The surface this antibody covers on its target, a heme-binding protein, is mostly helical and rich in charge. One side holds Arg, Val, Glu and Gln beside a loop bearing two arginines and a proline, while the other mixes Asp, Gln and Ala. All structures here are computed, and every statement about affinity rests on the predicted quality of the interface, untested by experiment.

Target sequence: MKYSDRLNLADARRVARAAEEEALRHGWPMVIAVVDSGAHLVLQQRLDGAQLGSHDVARQKAETAVRFRRPTRVFEEAVTQGGLHLRLLGMTNLVPLDGGIPLIRDGAVVGAIGVSGMRSDQDAQVAQAGADALPATESPTGL

Starting antibody Fv, numbered sequentially along each chain: VH: QVQLVQSGAEVKKPGASVKVSCKAFGYTFTYNWMHWVRQAPGQGLEWVGWIYPNFGETNYAQKFQGRVTMTRDTSISTAYMELSRLRSDDTAVYYCAREARRSHRLDIWGQGTMVTVSS VL: DIQMTQSPSSVSASVGDRVTIACRASESVYDVLNWYQQRPGKAPQLLIYAASNLESGVPSRFSGSGSGTDFTLTINSLQPEDFATYYCQQQLSYPLTFGGGTKLEIK

At the outset, heavy Trp33, Trp50, Tyr52 and Phe55 cover the target from Arg69 to Glu77. Salt bridges join heavy Glu57 to target Arg70, heavy Glu99 to target Arg73, and heavy Arg101 and Arg102 to target Asp132. Light Tyr30 rests on target Arg119, and light Tyr94 meets target Arg73 and Glu77. This design is the first reference, and any mutant that improves on the reference replaces it.

What happens with heavy W33F and N54F together?

Result: The pair is expected to reduce affinity. In the reference, Trp33 in CDR-H1 lies across target Pro71, Arg73 and Val74, while Asn54 in CDR-H2 only grazes target Met1 and Ile104. The smaller ring at 33 may cover its patch less well, but the mutant cannot be placed reliably, so its contacts are unknown.

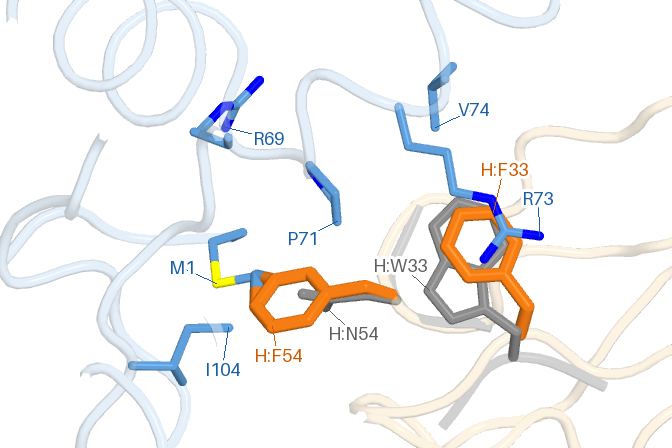
Heavy W33F and N54F are shown with old side chains in gray, new ones in orange, and target Met1, Arg69, Pro71, Arg73, Val74 and Ile104 in blue. Here and below, any dashes link polar atoms that lie close in one sampled model; the discussion ignores those that don't recur across predictions.

What if heavy W33F comes with N54D instead?

Result: This too is expected to reduce affinity, and its binding geometry is again uncertain. A bulky ring and a small acid at 54 give the same outcome, which casts suspicion on the shared Phe33, though neither mutant isolates it.

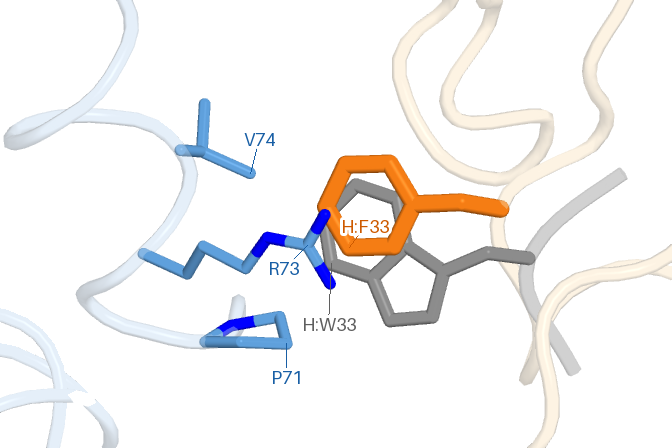
Heavy W33F is shown with target Pro71, Arg73 and Val74.

How do heavy W50Y and N59D, both in CDR-H2, fare?

Result: A large reduction in affinity is expected. Heavy Trp50 rests against target Glu77, and heavy Asn59 brushes target Glu77 and Gln81. No dependable complex emerges, but shrinking the ring while placing an acid near Glu77 could combine lost packing with repulsion.

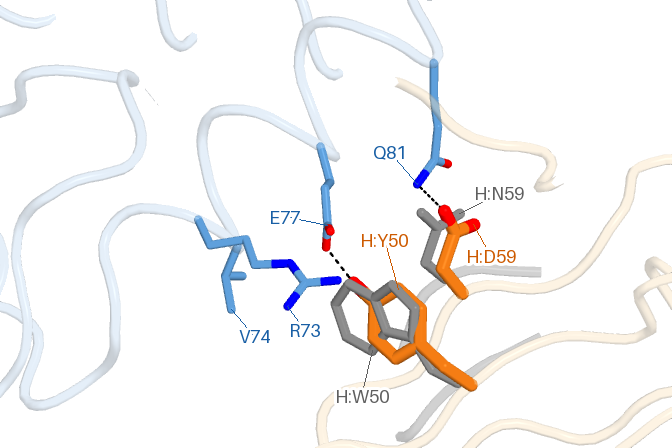
Heavy W50Y and N59D appear beside target Arg73, Val74, Glu77 and Gln81.

And heavy W50E with R102F?

Result: Affinity is expected to fall sharply. Arg102 in CDR-H3 lies along target Gln128 and Ala129 and pairs with Asp132, a bridge Phe cannot make. Heavy Glu50 would also bring a negative charge toward target Glu77. Either could explain why the mutant finds no clear position.

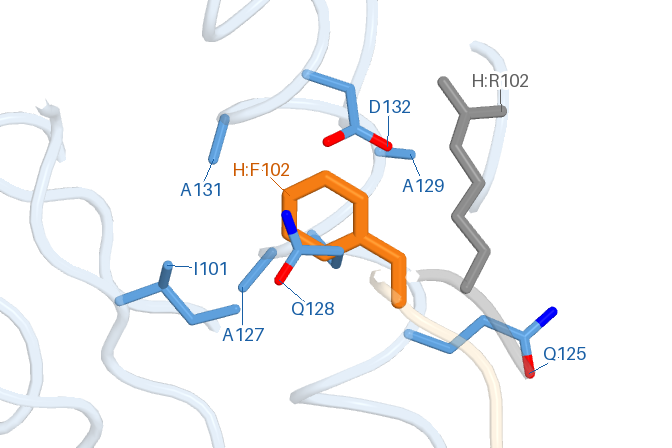
Heavy R102F is laid onto the reference pose among target Ile101, Gln125, Ala127, Gln128, Ala129, Ala131 and Asp132.

What does heavy H104R do on its own?

Result: It is expected to enhance affinity greatly. His104 in CDR-H3 hardly reaches target Arg73 and Asp121, whereas Arg forms salt bridges with target Glu76 and Asp98 and lies against Asp121. Reaching these acids apparently outweighs sitting near the positive Arg73. Heavy Asn59 also settles against target Gln81. This mutant becomes the reference.

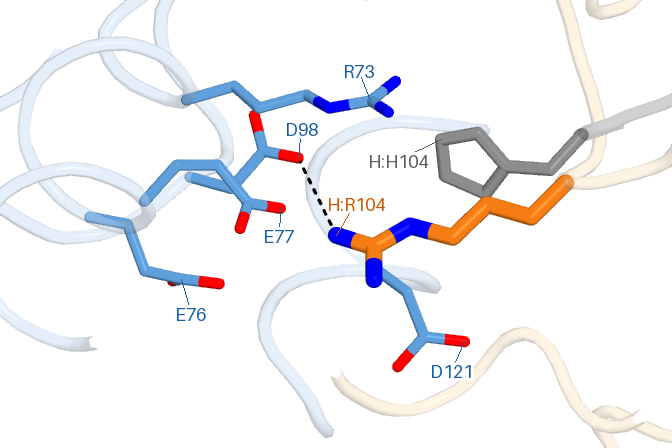
Heavy H104R is shown with target Arg73, Glu76, Glu77, Asp98 and Asp121.

With Arg104 in place, what follows from heavy H35E and N59Q?

Result: They are expected to reduce affinity strongly. His35 in CDR-H1 only skims target Arg73, and heavy Asn59 contacts target Gln81. An acid near Arg73 might seem attractive and Gln is a modest change, so the old contacts do not explain the loss, and the new ones are unresolved.

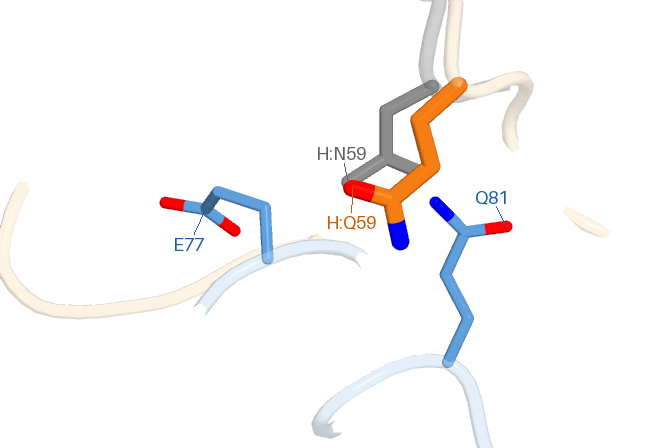
Heavy N59Q is overlaid on the reference pose near target Glu77 and Gln81.

What about heavy N59D with E99T?

Result: Much lower affinity is expected, with no trustworthy arrangement for the complex. Thr99 in CDR-H3 lacks the charge that pairs with target Arg73, and heavy Asp59 again puts an acid near target Glu77. Their shares cannot be separated.

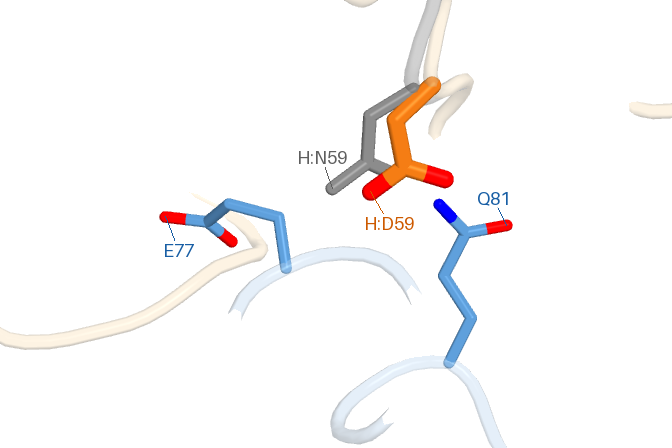
Heavy N59D is superimposed on the reference pose beside target Glu77 and Gln81.

Suppose the only substitution is heavy E99Q?

Result: This is expected to reduce affinity greatly. Gln keeps nearly the shape of Glu but drops its charge, and the antibody can no longer be positioned with confidence. The salt bridge to target Arg73 therefore looks central.

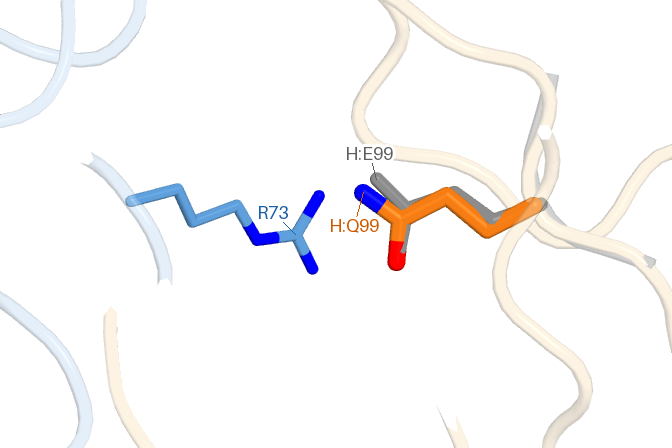
Heavy E99Q is drawn on the reference pose with target Arg73.

Where do heavy W33Q and R102N lead?

Result: A steep drop in affinity is expected. The mutant gives up both the ring over target Arg73 and Val74 and a charge facing target Asp132. Its own contacts are uncertain, but these smaller, neutral amides plausibly replace neither.

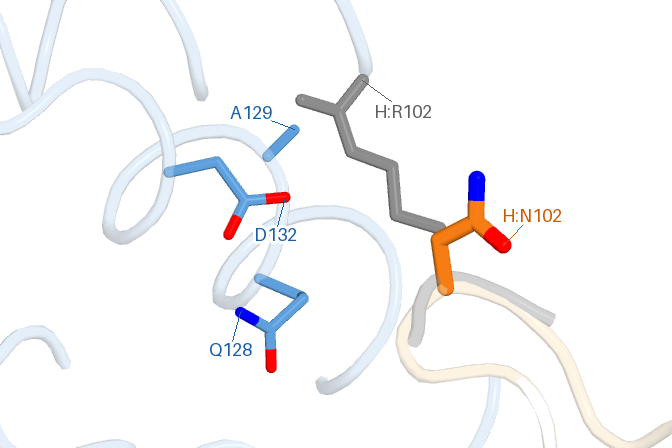
Heavy R102N appears with target Gln128, Ala129 and Asp132.

How does the interface respond to heavy E57D and S103P?

Result: The pair is expected to enhance affinity. The shorter Asp57 in CDR-H2 keeps the bridge to target Arg70 and the contact with Val74, and adds packing against Arg70. In CDR-H3, Ser103 has no steady contact and Pro just grazes target Gln125, so it may act by shaping the loop. Heavy Arg102 gains a bridge to target Glu22 and contact with Gln125, and heavy Arg104 shifts its packing from target Asp121 to Arg73. Packing is lost between heavy Trp33 and target Val74, and between heavy Arg102 and target Asp132. Both substitutions enter the reference, with neither credited alone.

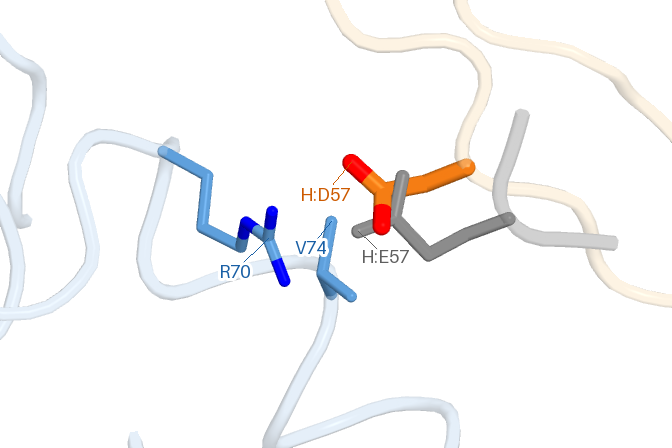
Heavy E57D is shown beside target Arg70 and Val74.

What does a proline do one position along, in heavy R104P?

Result: It is expected to reduce affinity severely. Pro cannot reproduce the bridge from heavy Arg104 to target Asp98, and it may also distort the loop. The mutant has no reliable placement to distinguish these causes.

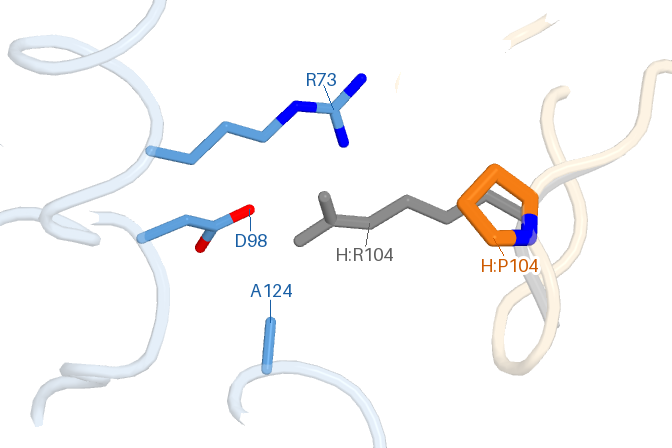
Heavy R104P is laid onto the reference pose with target Arg73, Asp98 and Ala124.

What comes of heavy E99G with R102M?

Result: Expected affinity falls a long way, and the complex is poorly defined. Gly cannot bridge to target Arg73, and Met, though long, cannot pair with target Glu22 or Asp132. Judging by E99Q, the change at 99 could suffice.

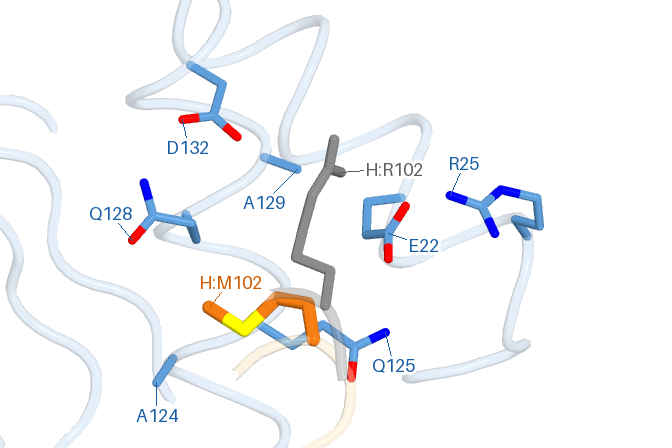
Heavy R102M is overlaid on the reference pose among target Glu22, Arg25, Ala124, Gln125, Gln128, Ala129 and Asp132.

How does heavy D57G compare?

Result: It is expected to reduce affinity. Asp57 touches target Val74 and bridges to Arg70, while Gly makes no lasting contact, and heavy Phe55 also slips off target Arg69. This acid seems useful, though less critical than heavy Glu99.

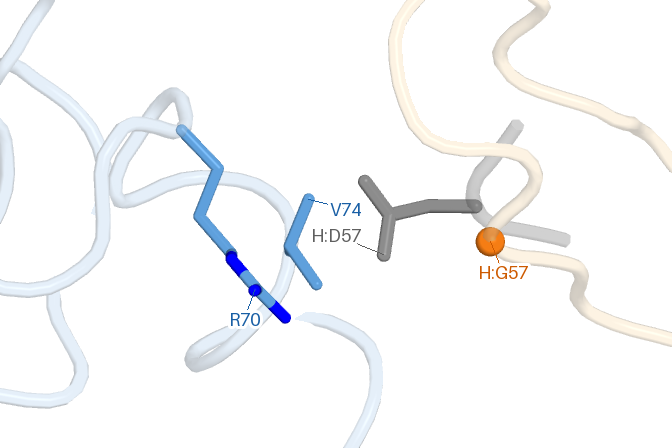
Heavy D57G appears with target Arg70 and Val74.

Turning to the other chain, what does light L92R do?

Result: Affinity is expected to stay about the same. Leu92 in CDR-L3 is at the fringe of target Arg119 and Asp121, and Arg holds on to neither, so little seems gained or lost. The reference keeps Leu.

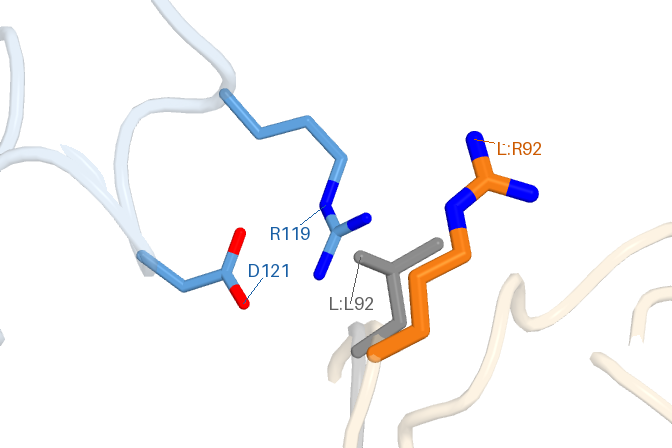
Light L92R is shown near target Arg119 and Asp121.

What happens with heavy W33Y and N59H?

Result: Together they are expected to enhance affinity. Tyr33 stays on target Arg73 but leaves Pro71, and His59 leans on target Gln81 where Asn hydrogen-bonds to Glu77 and Gln81. Heavy Thr58 gains a backbone hydrogen bond to target Gln81, and heavy Tyr52 and Arg104 gain packing on target Val74 and Asp121, respectively. In exchange, heavy Trp50 loses a hydrogen bond to target Glu77, and heavy Phe55 and Asp57 lose packing on target Arg69 and Arg70. The benefit may lie in this overall resettling, and both substitutions are kept.

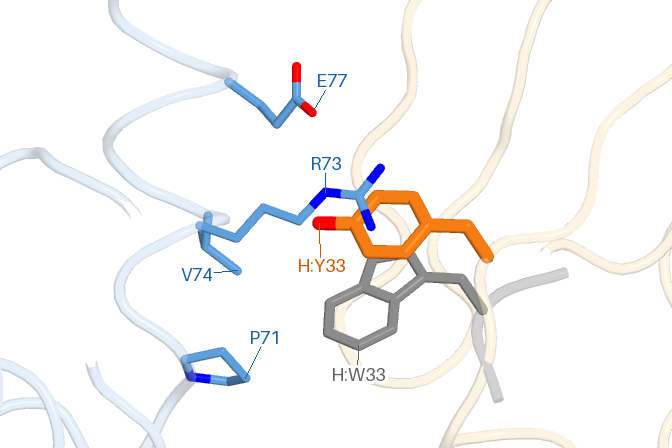
Heavy W33Y is shown with target Pro71, Arg73, Val74 and Glu77.

This mutant is the best of the series. It carries heavy W33Y, E57D, N59H, S103P and H104R, has a confidently modelled interface, and is expected to bind far more strongly than the start.

Final sequence: VH: QVQLVQSGAEVKKPGASVKVSCKAFGYTFTYNYMHWVRQAPGQGLEWVGWIYPNFGDTHYAQKFQGRVTMTRDTSISTAYMELSRLRSDDTAVYYCAREARRPRRLDIWGQGTMVTVSS VL: DIQMTQSPSSVSASVGDRVTIACRASESVYDVLNWYQQRPGKAPQLLIYAASNLESGVPSRFSGSGSGTDFTLTINSLQPEDFATYYCQQQLSYPLTFGGGTKLEIK

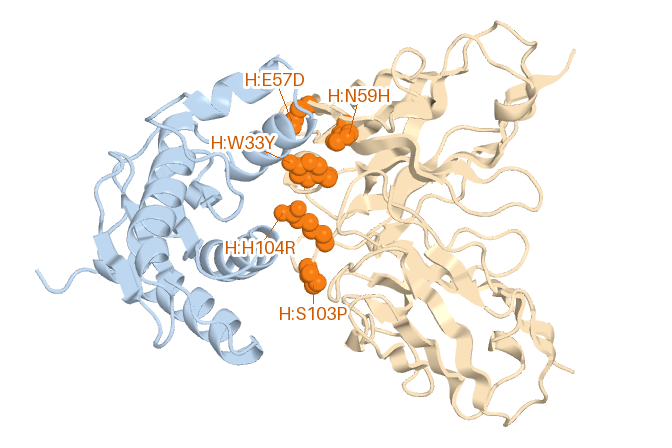
The whole final complex is shown with the target in pale blue, the binder in pale orange, and side chains that differ from the start as orange spheres.

What, then, does this target want? The predictions favor matched charges in CDR-H3: heavy Glu99 for target Arg73, heavy Arg104 for target Asp98, and heavy Arg101 and Arg102 for target Asp132. They favor aromatic rings at heavy 33, 50, 52 and 55 over target Arg70 to Glu77, with Tyr33 accompanied by His59, and Asp57 accompanied by Pro103. Light Tyr30 and Asp31 hold target Arg119, and light Tyr94 holds target Glu77. The predictions disfavor neutralizing heavy 99, Pro at heavy 104 and Gly at heavy 57. On the weaker evidence of paired substitutions, they also disfavor acids at heavy 50 or 59, Phe or Gln at heavy 33, and giving up heavy Arg102.